User: How can a nanobody grip a site that mixes greasy helical side chains with charged groups and a polar loop? The target is the small ribosomal subunit protein eS17 from Halobacteria.

Target sequence: MPVQPDYVKKVGGILLERYPEAFTDDFDRNKESVTVLTNVDSKSVRNRIAGYITRRGGEPPRTVEREPSSTAE

Starting nanobody: QVQLQESGGGLVQPGGSLTLSCAASGYGASTRMMGWFRQAPGKENEGVAAISSNGAYTTYADSVKGRFTISRDNAKDTVYLRMNSLKPEDTAIYYCASLLLMLLSESLVEYWGQGTQVTVSS

Predicted starting complex, target first:
Amino acid sequence: MPVQPDYVKKVGGILLERYPEAFTDDFDRNKESVTVLTNVDSKSVRNRIAGYITRRGGEPPRTVEREPSSTAE
Amino acid sequence: QVQLQESGGGLVQPGGSLTLSCAASGYGASTRMMGWFRQAPGKENEGVAAISSNGAYTTYADSVKGRFTISRDNAKDTVYLRMNSLKPEDTAIYYCASLLLMLLSESLVEYWGQGTQVTVSS
């Protein structure tokens, strides 16, 4: 069954939100981070997830811009 | 196919410590992201902790933060759960699991271990 684009965005978004420190704007770094934070066996699918993350500059979805560890808004 | 075998369960007094081990074997078993779940009597299954394949990232349930530590030794294909300051409410069957993503969700579990009983009684 082909991997749907929505799956790549969902997984990439979850990883960015949960582990923002693991990702940057560097595709090679983001490939490695996807590899250690998932058990997705397909290299093609991992690379697509990493590509999505890289296109976002390694930044999580907008709902994570607040600073939850220092202050509440 | 990955096979998971837990060990180290047992009976311990409140405030005591116990370390669980999960040995992974089979094709592709090394380097897999792994975690622990538990099921207490009369309760739903609960995610406890998970560790990334390289050990650099960990996550914990709020109920165990500061008391439990997950670690791994990739040379032995083994993941550990060190449990300190144990309470009666930690009594459960503990299951080792591999997870598709680094999230404590039962729906993301690929393979389950057989379970090991931990009993904390005064």

Reply: It has to cover the nonpolar surfaces while giving any polar group it buries a partner. All structures and binding outcomes here come from computation, not measurement. Numbering runs sequentially along each chain, not by an antibody scheme.

User: The first round is T31N+M102L. In CDR1, Thr31 has no steady contact; in CDR3, Met102 lies against the target's Tyr19 and Leu37 and hydrogen-bonds to both through its backbone. How well does this variant bind?

Reply: It is predicted to do better than before, so both mutations stay. Asn31 makes no lasting contact, and Leu102 keeps methionine's partners. Leucine may cover that patch with less flexibility, but neither mutation is tested alone.

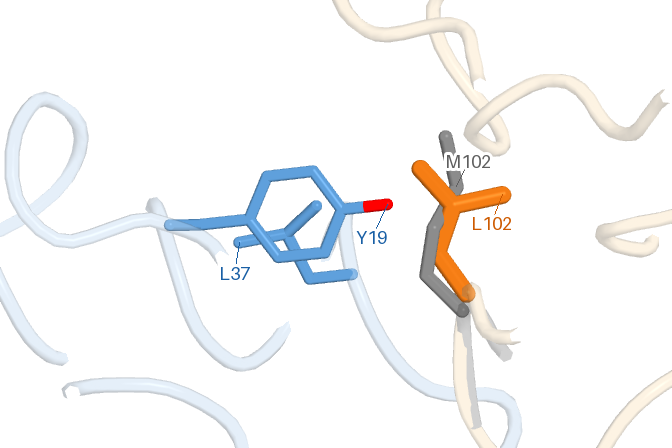
M102L beside Tyr19 and Leu37, with the old side chain gray, the new one orange and target residues blue. Dashes in these pictures mark polar contacts in a single prediction; the description keeps to bonds found in a majority of the models.

User: Leu101 in CDR3 touches the target's Ile14 and Thr38. Is L101S a stronger binder than the best design so far?

Reply: No, it is predicted to be far weaker, with no reliable placement on the target. Small, polar serine probably leaves a hydrophobic surface uncovered.

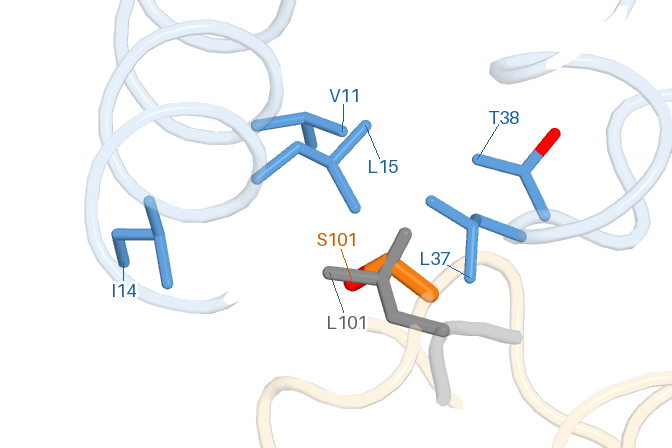
L101S with target Val11, Ile14, Leu15, Leu37 and Thr38.

User: Met33 in CDR1 rests on the target's Leu37 and Thr38, its backbone bonded to Asn39. Assume M33N is introduced. Does binding drop?

Reply: No, it is predicted to stay about level, and methionine remains. Asn33 adds contact with Asn39 and hydrogen bonds to the backbone of Val36 and Leu37, while the binder's Ser53 loses its bond to Val36. That loss and the cost of burying an amide may cancel the gains.

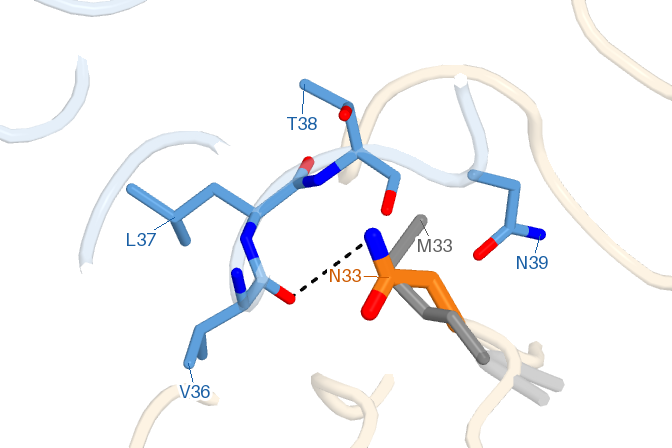
M33N with target Val36, Leu37, Thr38 and Asn39.

User: Leu99 in CDR3 meets the target only through a backbone hydrogen bond to Asn39. Is L99Y affinity-enhancing or affinity-reducing?

Reply: It is expected to be strongly reducing, and no dependable complex emerges. The bulky ring may disturb the loop shape that presents this backbone.

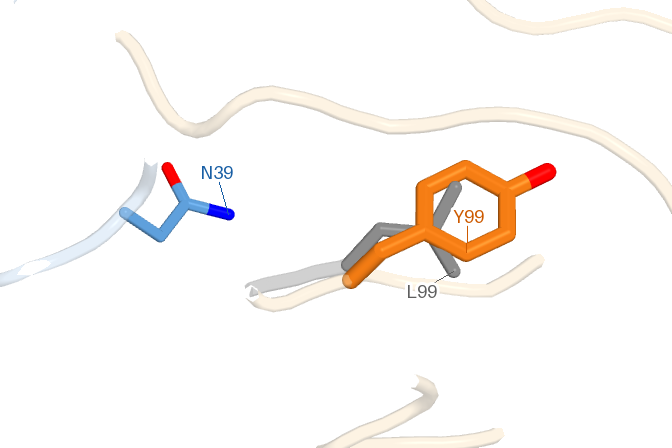
L99Y near target Asn39.

User: Tyr57 in CDR2 lies across the target's Tyr19, Ala22, Val36 and Leu37. How does the binder fare after Y57W?

Reply: Its predicted binding improves, and the mutation is kept. Trp57 touches Glu21 instead of Val36 and retains the rest. Its broader ring plausibly covers this largely nonpolar patch more fully.

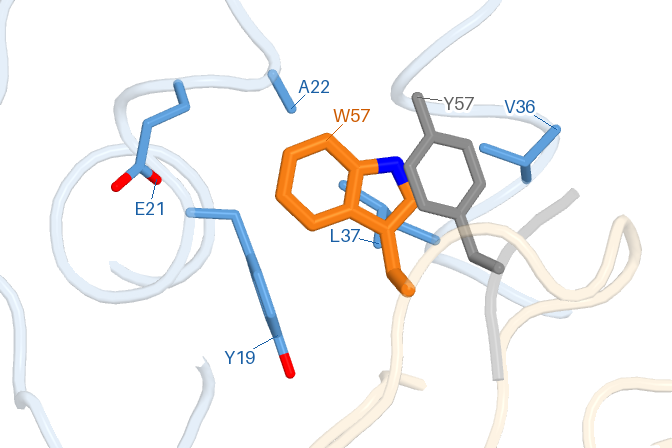
Y57W with target Tyr19, Glu21, Ala22, Val36 and Leu37.

User: Leu102 has side-chain and backbone contacts with the target's Tyr19 and Leu37. Is the L102V variant stronger?

Reply: No, the prediction is far weaker binding. Val102 has the same partners, so contacts alone don't explain it. Its shorter side chain, branched next to the backbone, may fit less snugly.

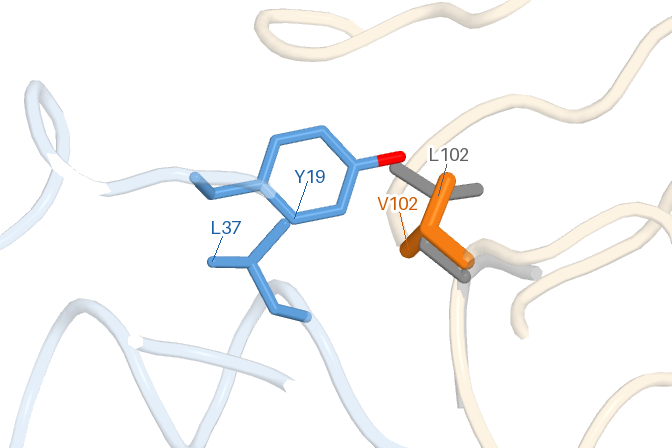
L102V beside target Tyr19 and Leu37.

User: Asn54 in CDR2 touches the target's Val36, and Glu110 in CDR3 hydrogen-bonds to Asn39. Would N54F+E110D lower binding?

Reply: Yes, it is predicted to drop sharply, leaving the binding geometry uncertain. Phenylalanine could crowd Val36, or the shorter aspartate could fall short of Asn39; this round cannot separate them.

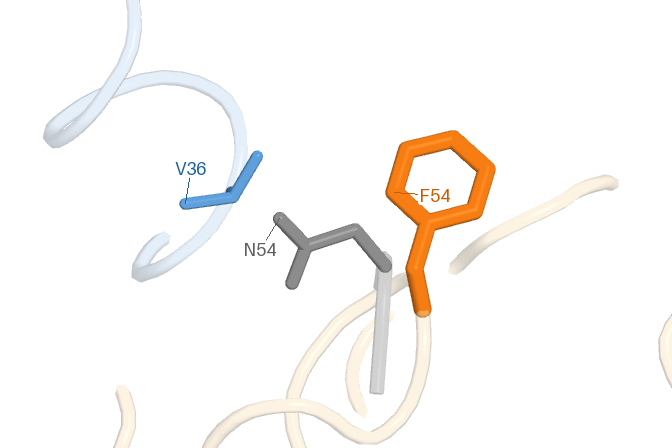
N54F beside target Val36.

User: Leu101 contacts Val11, Ile14 and Thr38 of the target in the best design so far. Does L101I enhance or reduce affinity?

Reply: Neither, as modelled, so leucine stays. Ile101 loses Thr38 but still covers Val11 and Ile14, suggesting that a similarly sized hydrophobic group suffices.

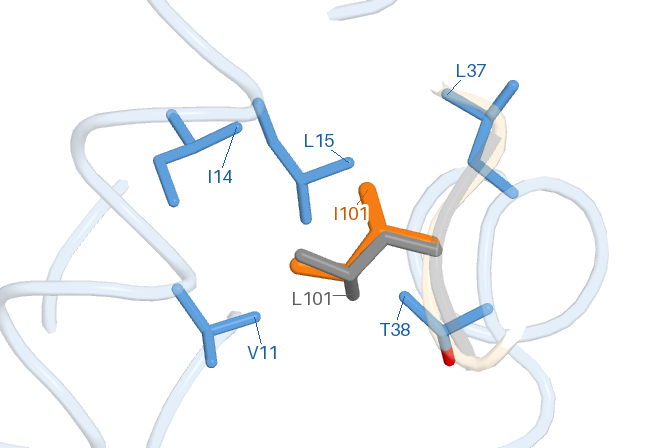
L101I with target Val11, Ile14, Leu15, Leu37 and Thr38.

User: Leu100 in CDR3 sits against the target's Val40 and pairs backbone to backbone with Asn39. How well does L100F bind?

Reply: It is expected to bind less well. Phe100 preserves both interactions, so the cause is unclear. A flat ring may suit Val40 less than leucine does.

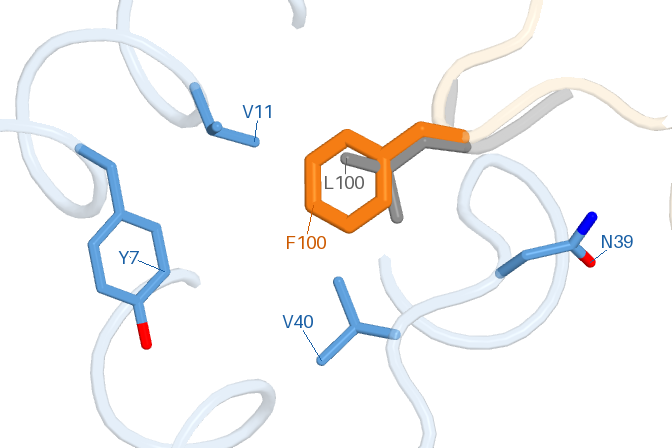
L100F with target Tyr7, Val11, Asn39 and Val40.

User: Back to Met33, which contacts the target's Leu37, Thr38 and Asn39. Does M33V give a stronger binder?

Reply: Yes, it is predicted to be stronger and is carried forward. Val33 keeps those contacts, and both it and the binder's Glu110 now nestle against Asn39. Asparagine did that too, so valine's advantage may be a compact fit without a buried amide.

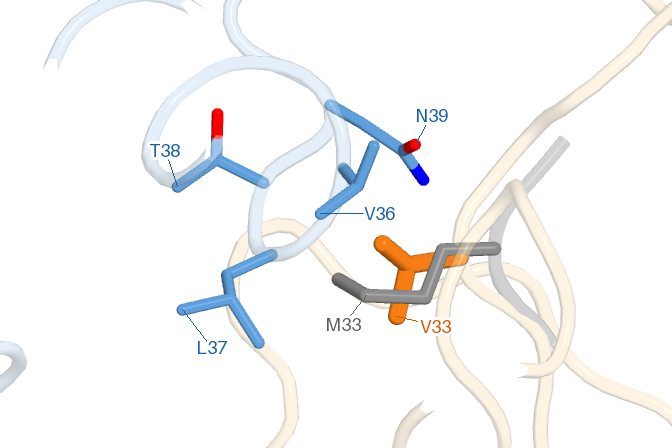
M33V with target Val36, Leu37, Thr38 and Asn39.

User: Arg32 in CDR1 touches the target's Asn39 and forms a salt bridge with Asp41, while Leu102 covers Tyr19 and Leu37. Does binding drop with R32Y+L102N?

Reply: Yes, a drop is predicted. Tyr32 still touches Asn39 but loses the salt bridge, and Asn102 adds a hydrogen bond to Tyr19. The missing charge, the polar group on a greasy patch, or both could be responsible.

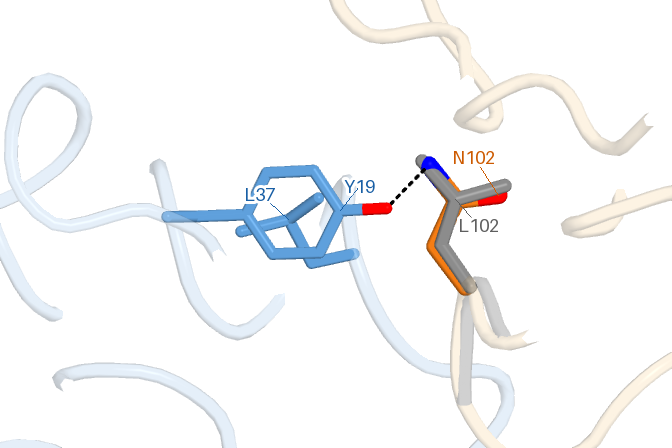
L102N beside target Tyr19 and Leu37.

User: Trp57 spans the target's Tyr19, Glu21, Ala22 and Leu37, and Glu110 touches and bonds to Asn39. Does W57I+E110Q help or hurt affinity?

Reply: It is expected to hurt. Ile57 no longer reaches Glu21 or Ala22, and Gln110 retains only the hydrogen bond. Reduced coverage is a plausible cause, though either mutation could contribute.

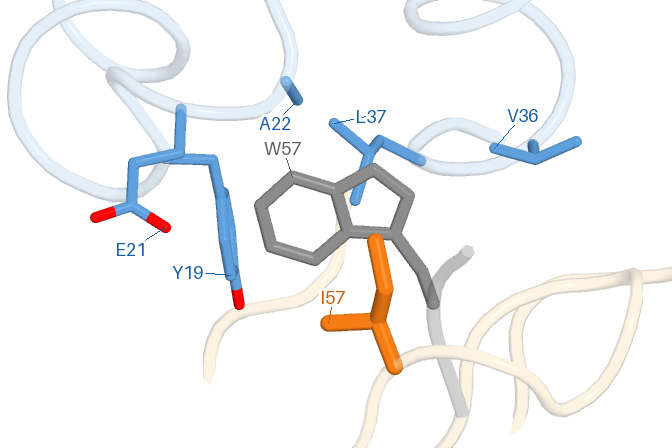
W57I with target Tyr19, Glu21, Ala22, Val36 and Leu37.

User: Leu99 still offers only its backbone bond to the target's Asn39. How is binding after L99I?

Reply: It is modelled as better than before, and Ile99 is adopted. The bond persists, and neighboring Leu100 now also presses against Asn39. Isoleucine favors an extended backbone and may steady the loop without tyrosine's bulk.

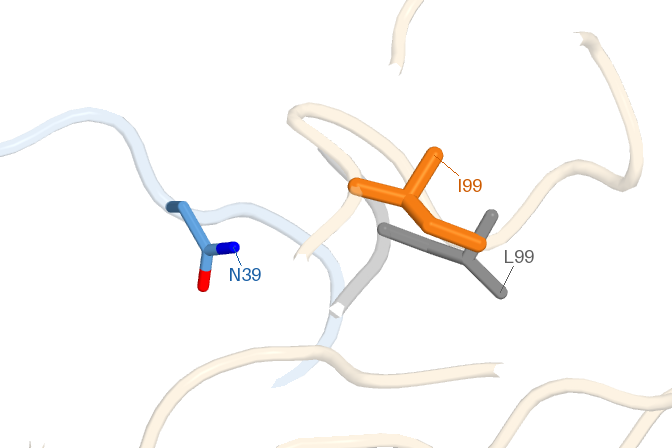
L99I near target Asn39.

User: Ser53 in CDR2 shares a backbone hydrogen bond with the target's Val36. Is S53D stronger than the best design so far?

Reply: No, it is computed to be weaker. Asp53 keeps the bond and adds contact with Val36, but a carboxylate probably pays to shed water beside a nonpolar residue.

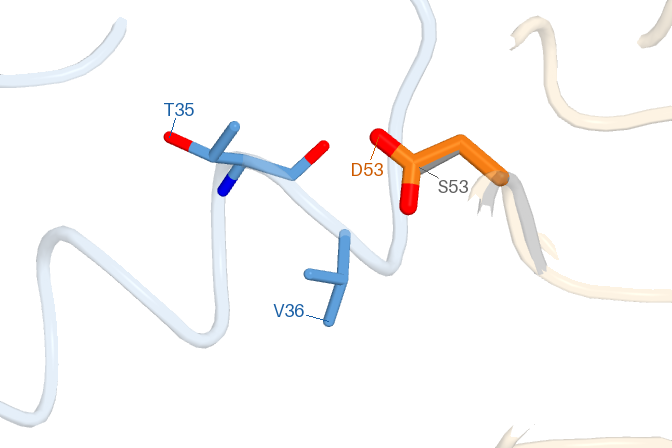
S53D with target Thr35 and Val36, the old binder laid onto the new pose.

User: Asn54 still touches the target's Val36. Suppose N54F is introduced alone. Does binding fall?

Reply: Yes, it is predicted to fall. Phe54 touches Val36 but finds no new partner for its large ring. The steeper earlier drop hints that E110D also hurt, although the surrounding design has since changed.

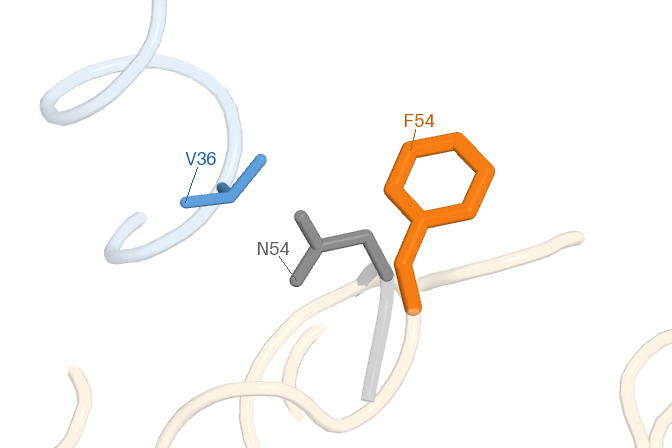
N54F next to target Val36.

User: Leu101 now rests on the target's Val11 and Thr38. Is L101W enhancing or reducing?

Reply: It is expected to be reducing. Trp101 additionally reaches Lys10 and Tyr7, hydrogen-bonding to the latter, but the binder's Trp57 loses Tyr19. The oversized ring may shift the binder enough to loosen packing elsewhere.

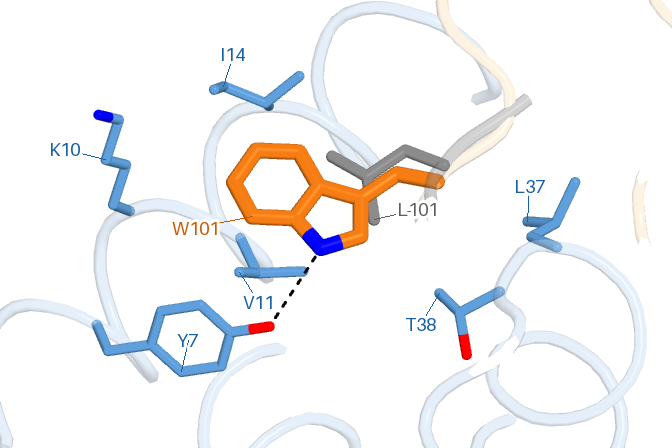
L101W with target Tyr7, Lys10, Val11, Ile14, Leu37 and Thr38.

User: Which design is best overall?

Reply: The one carrying T31N+M33V+Y57W+L99I+M102L. It is predicted to bind far better than the start, with a confidently modelled interface.

Final nanobody: QVQLQESGGGLVQPGGSLTLSCAASGYGASNRVMGWFRQAPGKENEGVAAISSNGAWTTYADSVKGRFTISRDNAKDTVYLRMNSLKPEDTAIYYCASILLLLLSESLVEYWGQGTQVTVSS

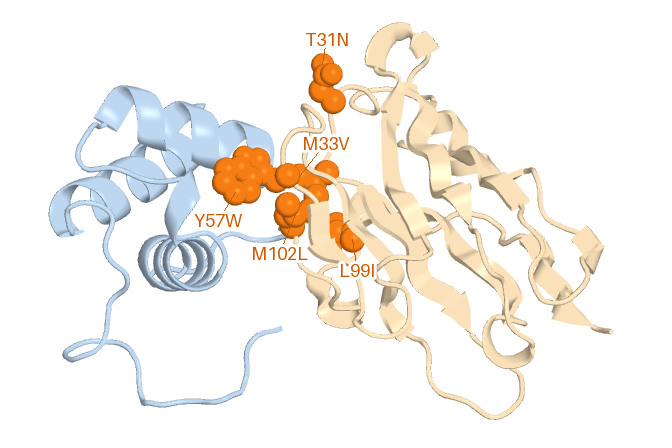
The final complex, with the target pale blue, the binder pale orange and side chains that differ from the start as orange spheres.

User: What does this target want from a binder?

Reply: The predictions favor backbone hydrogen bonds along the target's Val36 to Asn39, surrounded by closely fitting hydrophobic side chains. In the binder's CDR3, that means isoleucine at 99, leucine at 100 against Val40, leucine or isoleucine at 101 against Val11, and leucine at 102 against Tyr19 and Leu37. Compact valine suits position 33, and broad tryptophan suits 57.

The binder's Arg32 and Glu110, facing Asp41 and Asn39, look worth keeping, though each changes only alongside another mutation. Leu103 and Thr59 also contact the target but remain untested.

The predictions disfavor the aromatic rings tried at 54, 99, 100 and 101, serine at 101, valine at 102 and aspartate at 53. Extra contacts alone do not ensure better predicted binding; size and shape appear to matter more.